Designing a minibinder against an Anaerococcus bacteriocin immunity protein

The target is a bacteriocin immunity protein from Anaerococcus, or possibly one domain of it. Its binding site is a mostly helical surface where hydrophobic side chains lie among charged ones.

Target sequence: MEKLNEENLDRIIDELLKDDEISTEEKKILFRYKKNYDKSFMNRVHYLKEDLSILNLEKGIAKGLNPNVFNLYRELIRQHPKTGPASIFNGLIK

Starting minibinder, 63 residues: PSTEEMILKMAKAVSPRIREAVLRILEEGKEAGKPLSQEALINLASNVAFILSPEEIVEGLSQ

Predicted structure:
């Protein structure tokens, strides 16, 4: 997936919101990201990641996230890890 | 150290909101008289661990 900078993320989310297959809960989270335009990009990503994480945990066994939303979620976590020190810390907890 | 305990420790390291979500999921199962299966617990643990360490899982498996 392409780099998830502010421009690309805005475009990807606009495309997802056109998909009638995404759930109401997924739409709500994506619209919340769009509404937070007055916050920093890193804060907007932080909230988006956390909202999608919680929804993913809640949907666990039943159905899970829409495949395209799940793909976005995975890449958000990979490209925007919690913190740089957290990446080093994660290596130590094993 | 139960699987639930491990999941809660990982969730605490992520954020208070994630910890609360994990607690809610675990308690809903017990209240319904249908505690989460081992498969469900492993899935929950994997999803929480991914939030903490997506790159690390790949390196850890390279033994």

All structures and binding effects described here are computed, and none has been measured. Each round makes substitutions in the baseline, the best design so far. Residues belong to the binder unless they are marked as the target's.

Round 1. Q: Is V48→W + I57→W worth synthesizing for tighter binding? A: No, it is predicted to bind far worse. V48 in helix 3 rests against target L57, while I57 in helix 4 has no steady partner. With both tryptophans, the binder cannot be placed reliably. Crowding at 48 is plausible, but either substitution could be responsible.

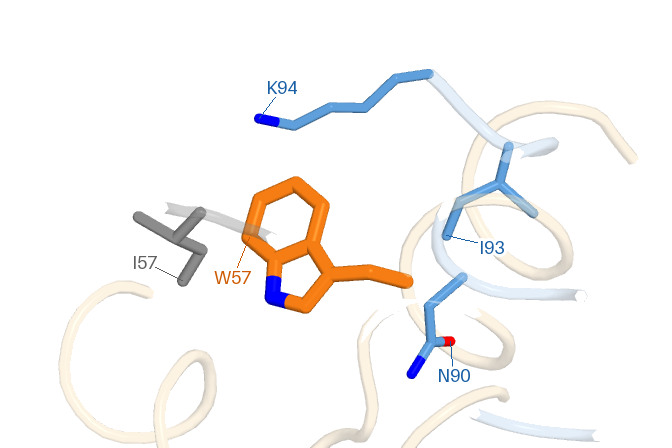
I57→W, laid onto the baseline pose near target N90, I93 and K94, with the old side chain gray, the new one orange and target residues blue. Only one of the repeated predictions is pictured each time, with dashes for its possible hydrogen bonds; the discussion ignores those that don't recur across predictions.

Round 2. Q: Is V14→G + R17→Y deleterious to binding? A: Yes, severely so in the prediction. Loop residue V14 makes a backbone hydrogen bond to target K82. R17 in helix 2 lies against target E50 and I54 and forms salt bridges with target E50 and D51. The variant has no dependable pose. Tyrosine lacks the charge that suits this acidic patch, and glycine may loosen the loop.

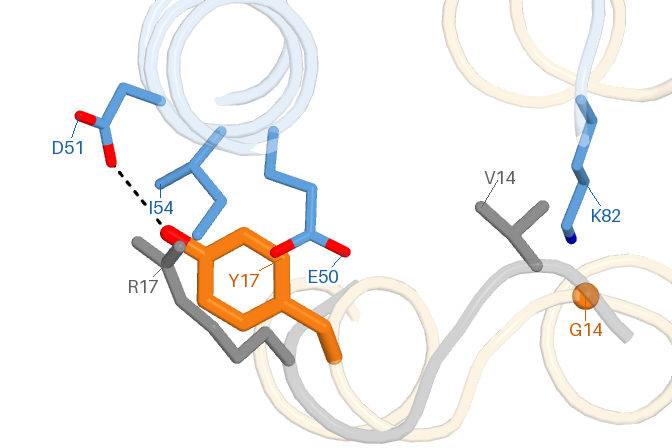
V14→G + R17→Y beside target E50, D51, I54 and K82.

Round 3. Q: What is the predicted effect of F50→D + S53→R on binding? A: Negative. F50 in helix 3 packs against target R74 and I77. Aspartate keeps only the contact with target R74, and the binder shifts. Loop position 53 has no steady contact before or after. Losing the hydrophobic cover over target I77 is a likely cost.

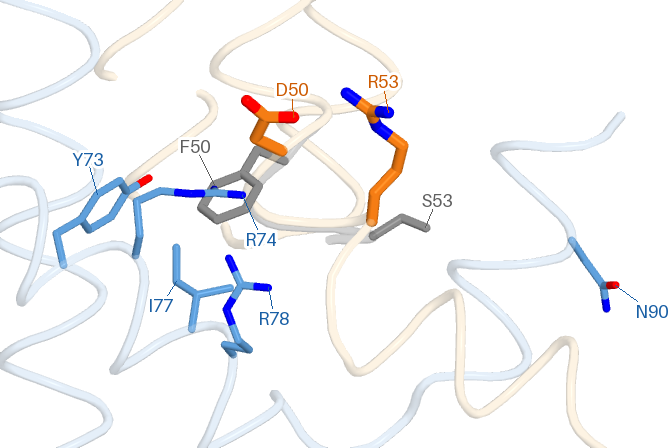
F50→D + S53→R with target Y73, R74, I77 and R78.

Round 4. Q: Is V14→Q + R24→H a gain, a loss or neutral for binding? A: A large predicted loss. In the baseline, the V14 backbone bonds to target K82 and R24 in helix 2 pairs with target E58. No convincing complex emerges for the variant. Histidine, shorter and mostly uncharged, probably replaces that salt bridge poorly, though the loop substitution may also contribute.

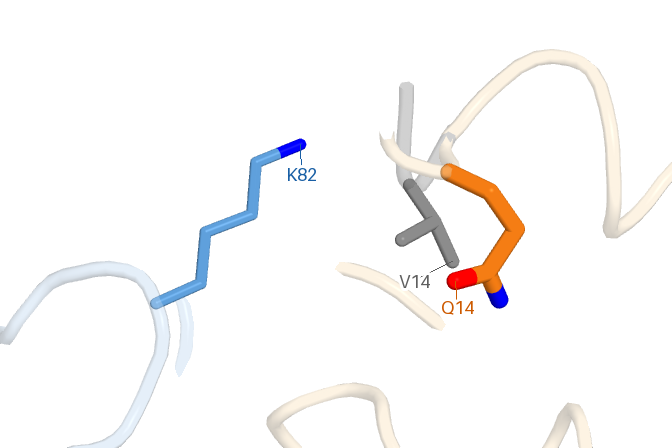
V14→Q, overlaid on the baseline pose beside target K82.

Round 5. Q: Does P54→A + E55→R merit synthesis if the goal is tighter binding? A: No, much weaker binding is expected. In helix 4, P54 sits against target I77 and E55 forms a salt bridge with target R78. The variant's placement is uncertain. Putting a positive charge opposite an arginine may cause repulsion, and removing proline may alter the start of the helix.

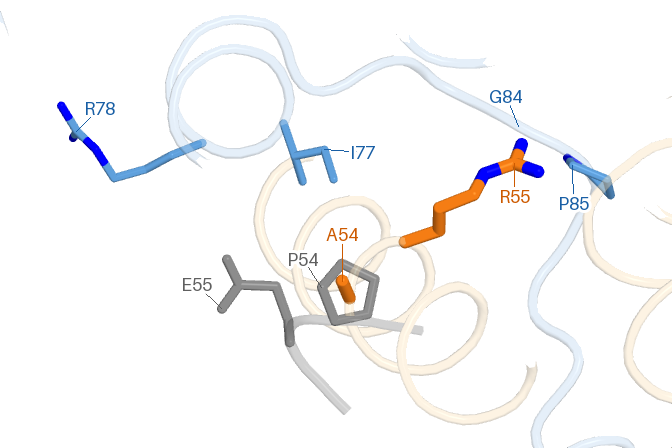
P54→A + E55→R near target I77, R78, G84 and P85.

Round 6. Q: Does E56→W harm binding? A: No, it is predicted to be about neutral, and the baseline stays. E56 in helix 4 only grazes target N90, and tryptophan finds no lasting partner. A large hydrophobic side chain seems to offer little when it has nothing to rest on.

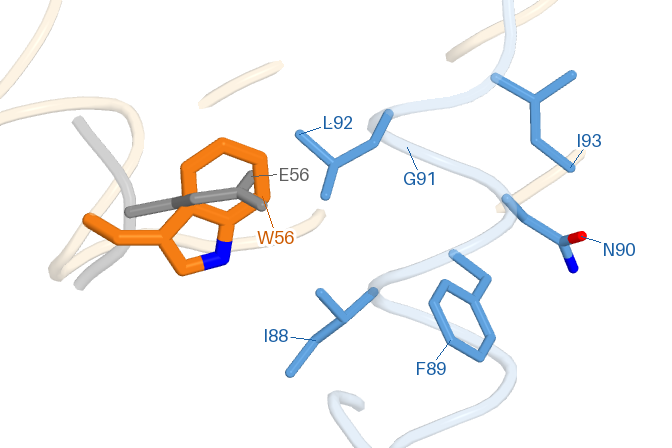
E56→W alongside target residues I88 through I93.

Round 7. Q: What does F50→L + E56→N do to binding? A: Negative, by prediction. Leucine at 50 keeps target I77 but loses target R74, while position 56 trades a faint contact with target N90 for one with target K82. The binder shifts, and its N47 gains a hydrogen bond to target N56, which does not rescue it. Together with round 3, this suggests that the phenylalanine ring spans its patch better than smaller side chains do.

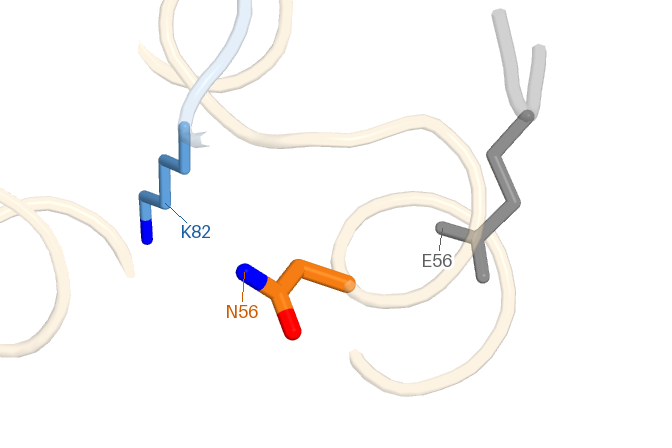
E56→N near target K82, with the old binder laid onto the new pose.

Round 8. Q: Which label fits L44→F: gain, loss or neutral? A: Loss, and a large one in computed binding. L44 in helix 3 touches target L57, and with phenylalanine there the binder has no reliable position. Both side chains are hydrophobic, so the difficulty may be fitting a ring into the surroundings this baseline provides.

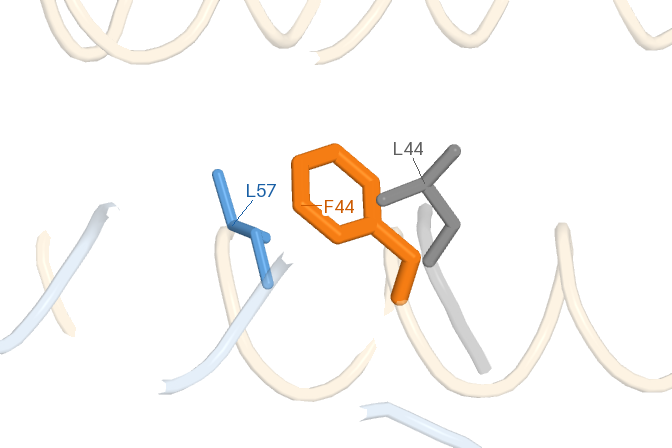
L44→F, superimposed on the baseline pose next to target L57.

Round 9. Q: Is A21→L + I25→L worth making for a tighter binder? A: No, predicted binding is far worse. Along helix 2, A21 meets target I54 and I25 meets target L57 and E58. The variant yields no trustworthy pose. This face may fit too closely to accept extra bulk at 21 or different branching at 25.

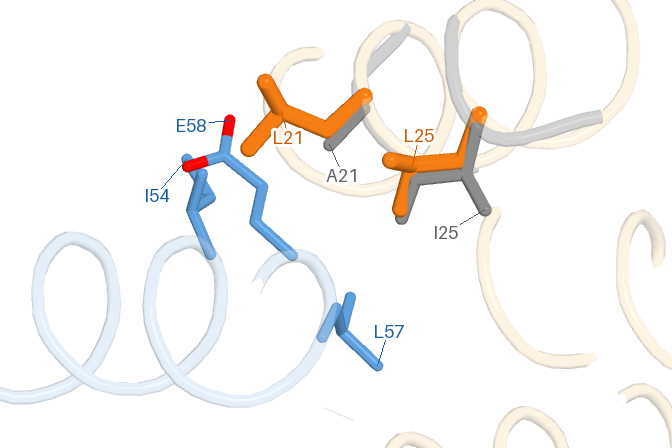
A21→L + I25→L, laid onto the baseline pose by target I54, L57 and E58.

Round 10. Q: Is P54→D deleterious to binding? A: Yes, it is modelled as deleterious. The proline ring gives target I77 a nonpolar neighbor, and with aspartate the binding arrangement becomes uncertain. A charged group probably suits that spot poorly, although the loss of backbone rigidity could also matter.

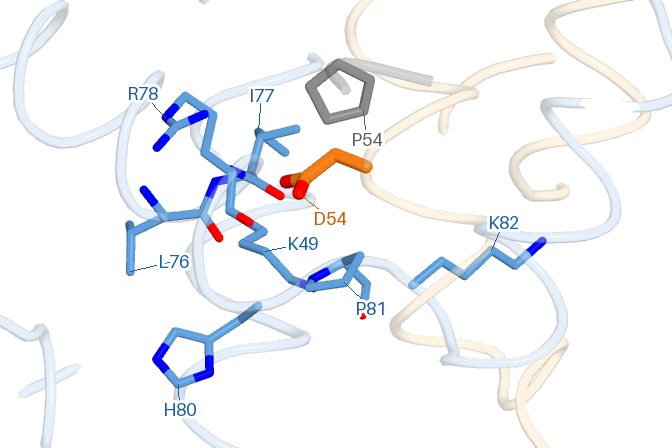
P54→D, overlaid on the baseline pose among target residues including K49, I77, R78 and K82.

Round 11. Q: How does V48→F + E55→W affect predicted binding? A: Negatively, and by a wide margin. Aromatic rings replace both the valine against target L57 and the glutamate paired with target R78, leaving no credible pose. Extra bulk at 48 recalls round 1, but giving up the charge at 55 is another possible cause.

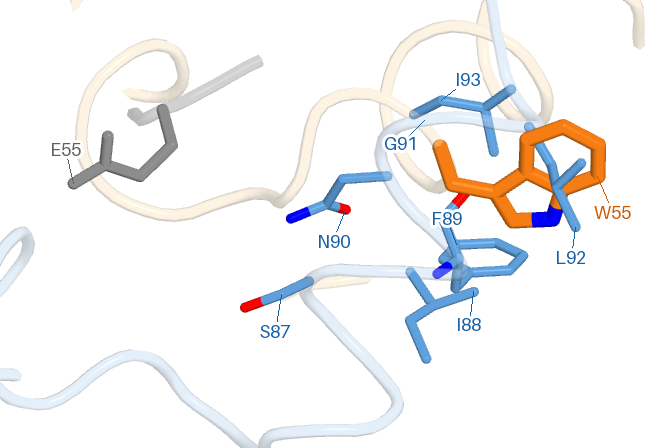
E55→W, placed on the baseline pose beside target residues S87 through I93.

Round 12. Q: Does L52→Y count as a gain, a loss or neutral? A: A loss in predicted binding. L52, in the loop between helices 3 and 4, has no steady target contact, whereas tyrosine reaches target I88. The binder shifts, bringing M10 against target L92 and taking V48 off target L57. The new contacts near the target's C-terminus apparently do not repay the disturbance at the main site.

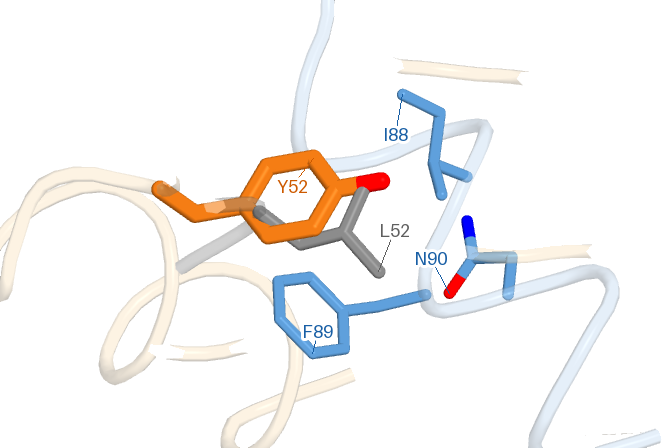
L52→Y with target I88, F89 and N90.

Round 13. Q: Would L52→S + P54→R be worth synthesizing to tighten binding? A: No, it is expected to bind worse. L52 has no regular target partner to lose, but P54 contacts target I77, and the variant cannot be positioned with confidence. As in round 10, a charged replacement for proline may be at fault, though serine's share is unknown.

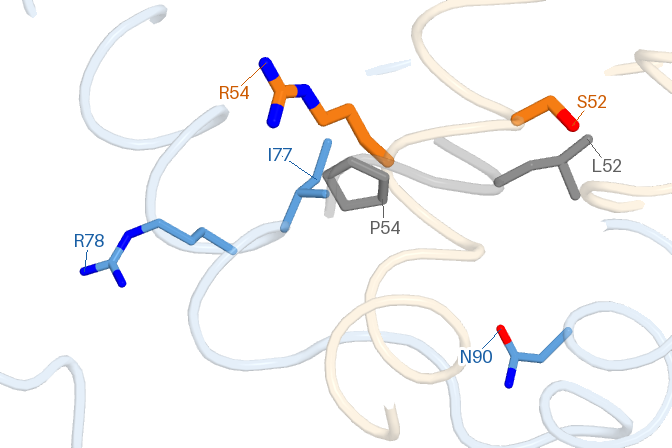
L52→S + P54→R near target I77, R78 and N90.

Round 14. Q: Is I51→L + E56→L harmful to binding? A: Yes, the prediction is unfavorable. I51 in helix 3 packs against target S53, and E56 brushes target N90. The variant's pose is unresolved. Since position 56 tolerates tryptophan, suspicion falls on the altered branching at 51, which is not tested alone.

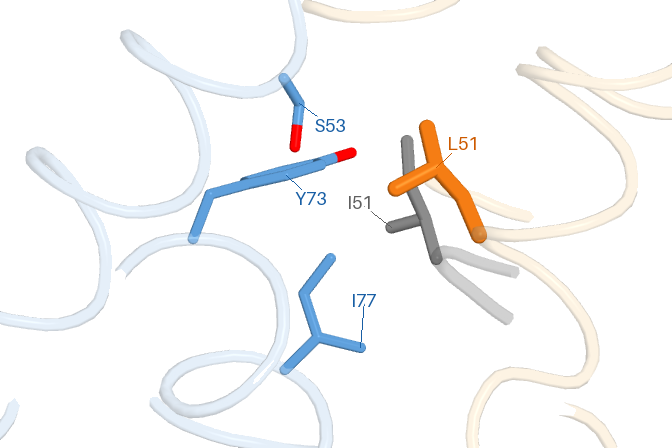
I51→L beside target S53, Y73 and I77.

Round 15. Q: What is the effect of I42→E + N43→K on binding? A: Positive, as computed, and this variant becomes the baseline. Both positions lie in helix 3, and 42 has no steady target contact in either form. N43 skims target I61, while lysine lightly reaches target G60 as well. The pose shifts, and loop residue L36 settles against target I61. That packing may explain the gain, but neither substitution can be credited separately.

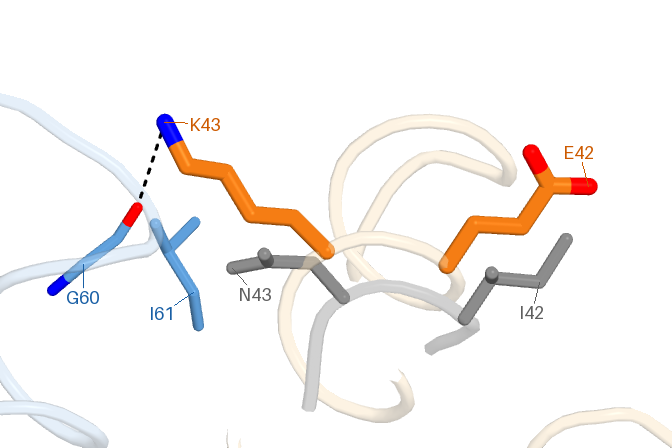
I42→E + N43→K with target G60 and I61.

Round 16. Q: Gain, loss or neutral: how does I25→Y fare? A: A large loss in modelled binding. I25 fits against target L57 and E58, and tyrosine leaves the binder without a well-defined pose. Its long ring and polar tip probably do not fit the space that isoleucine fills, consistent with the shape sensitivity suggested by round 9.

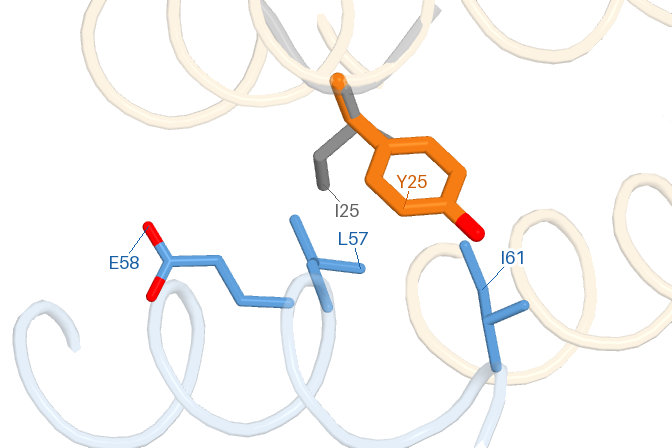
I25→Y, superimposed on the baseline pose near target L57, E58 and I61.

Round 17. Q: Is G29→P + L44→F worth synthesizing for tighter binding? A: Yes, it is predicted to bind better, and both substitutions join the baseline. Position 29 in helix 2 makes no steady target contact either way. L44 by now only grazes target L57, whereas phenylalanine packs against both target L57 and I61. The same substitution does badly alone in round 8, so context appears decisive. Proline at 29, the round 15 substitutions, or both may make room for the ring.

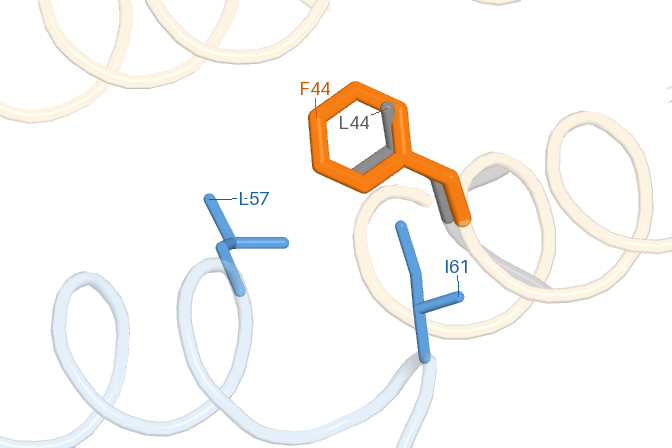
L44→F with target L57 and I61.

Round 18. Q: Is G60→A deleterious to binding? A: No, it is predicted to be advantageous and is carried forward. Neither glycine nor alanine at this helix 4 position has a steady target contact, yet E56 gains a salt bridge to target K82. Alanine favors helices more than glycine does, so it may steady helix 4 and help position the glutamate.

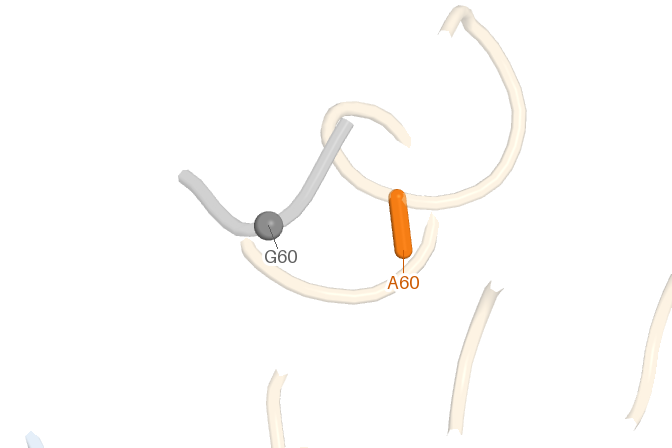
G60→A, with the old binder laid onto the new pose and no target residue close enough to draw.

Round 19. Q: What is the expected effect of R17→H + F44→A on binding? A: Negative, strongly so. R17 pairs with target E50 and D51 and leans on target I54, while F44 covers target L57 and I61. The variant has no reliable pose. Histidine probably weakens the charge pairing and alanine probably leaves a hydrophobic gap, but their effects cannot be separated.

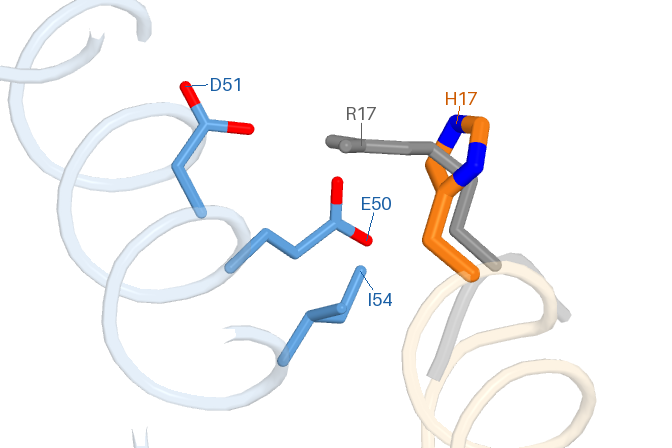
R17→H, laid onto the baseline pose beside target E50, D51 and I54.

The best design is the round 18 variant, carrying G29→P + I42→E + N43→K + L44→F + G60→A. It is predicted to bind far better than the starting design, and its interface is modelled with confidence.

Final sequence: PSTEEMILKMAKAVSPRIREAVLRILEEPKEAGKPLSQEALEKFASNVAFILSPEEIVEALSQ

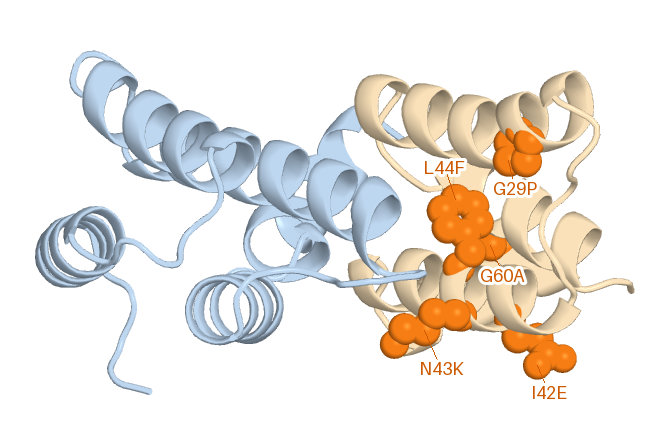
The whole final complex, with the target pale blue, the binder pale orange and side chains that differ from the start as orange spheres.

The predictions favor a binder that covers target I54, L57 and I61 with closely fitting hydrophobic side chains. I18 and the small A21 meet target I54, I25 and I51 meet target L57, and L36 meets target I61. An aromatic ring at 44 spans target L57 and I61, although it is favored only in the design that also has P29, E42 and K43. Another ring, F50, covers target Y73, R74 and I77.

Around this core, the predictions favor complementary charges: R17 for target E50 and D51, R24 for target E58, and E56 for target K82, a pairing that appears once alanine occupies position 60. S15 adds a hydrogen bond to target E50, and the A13 backbone bonds to target K82.

The clearest things to avoid, each tested alone, are tyrosine at 25 or 52 and aspartate at 54. Paired substitutions also argue, less firmly, against bulk at 21 or 48, smaller side chains at 44 or 50, leucine in place of I25 or I51, and replacing V14, R17, R24 or E55. Overall, the predictions favor a snug hydrophobic fit bordered by matched charges, with each side chain judged in the design that surrounds it.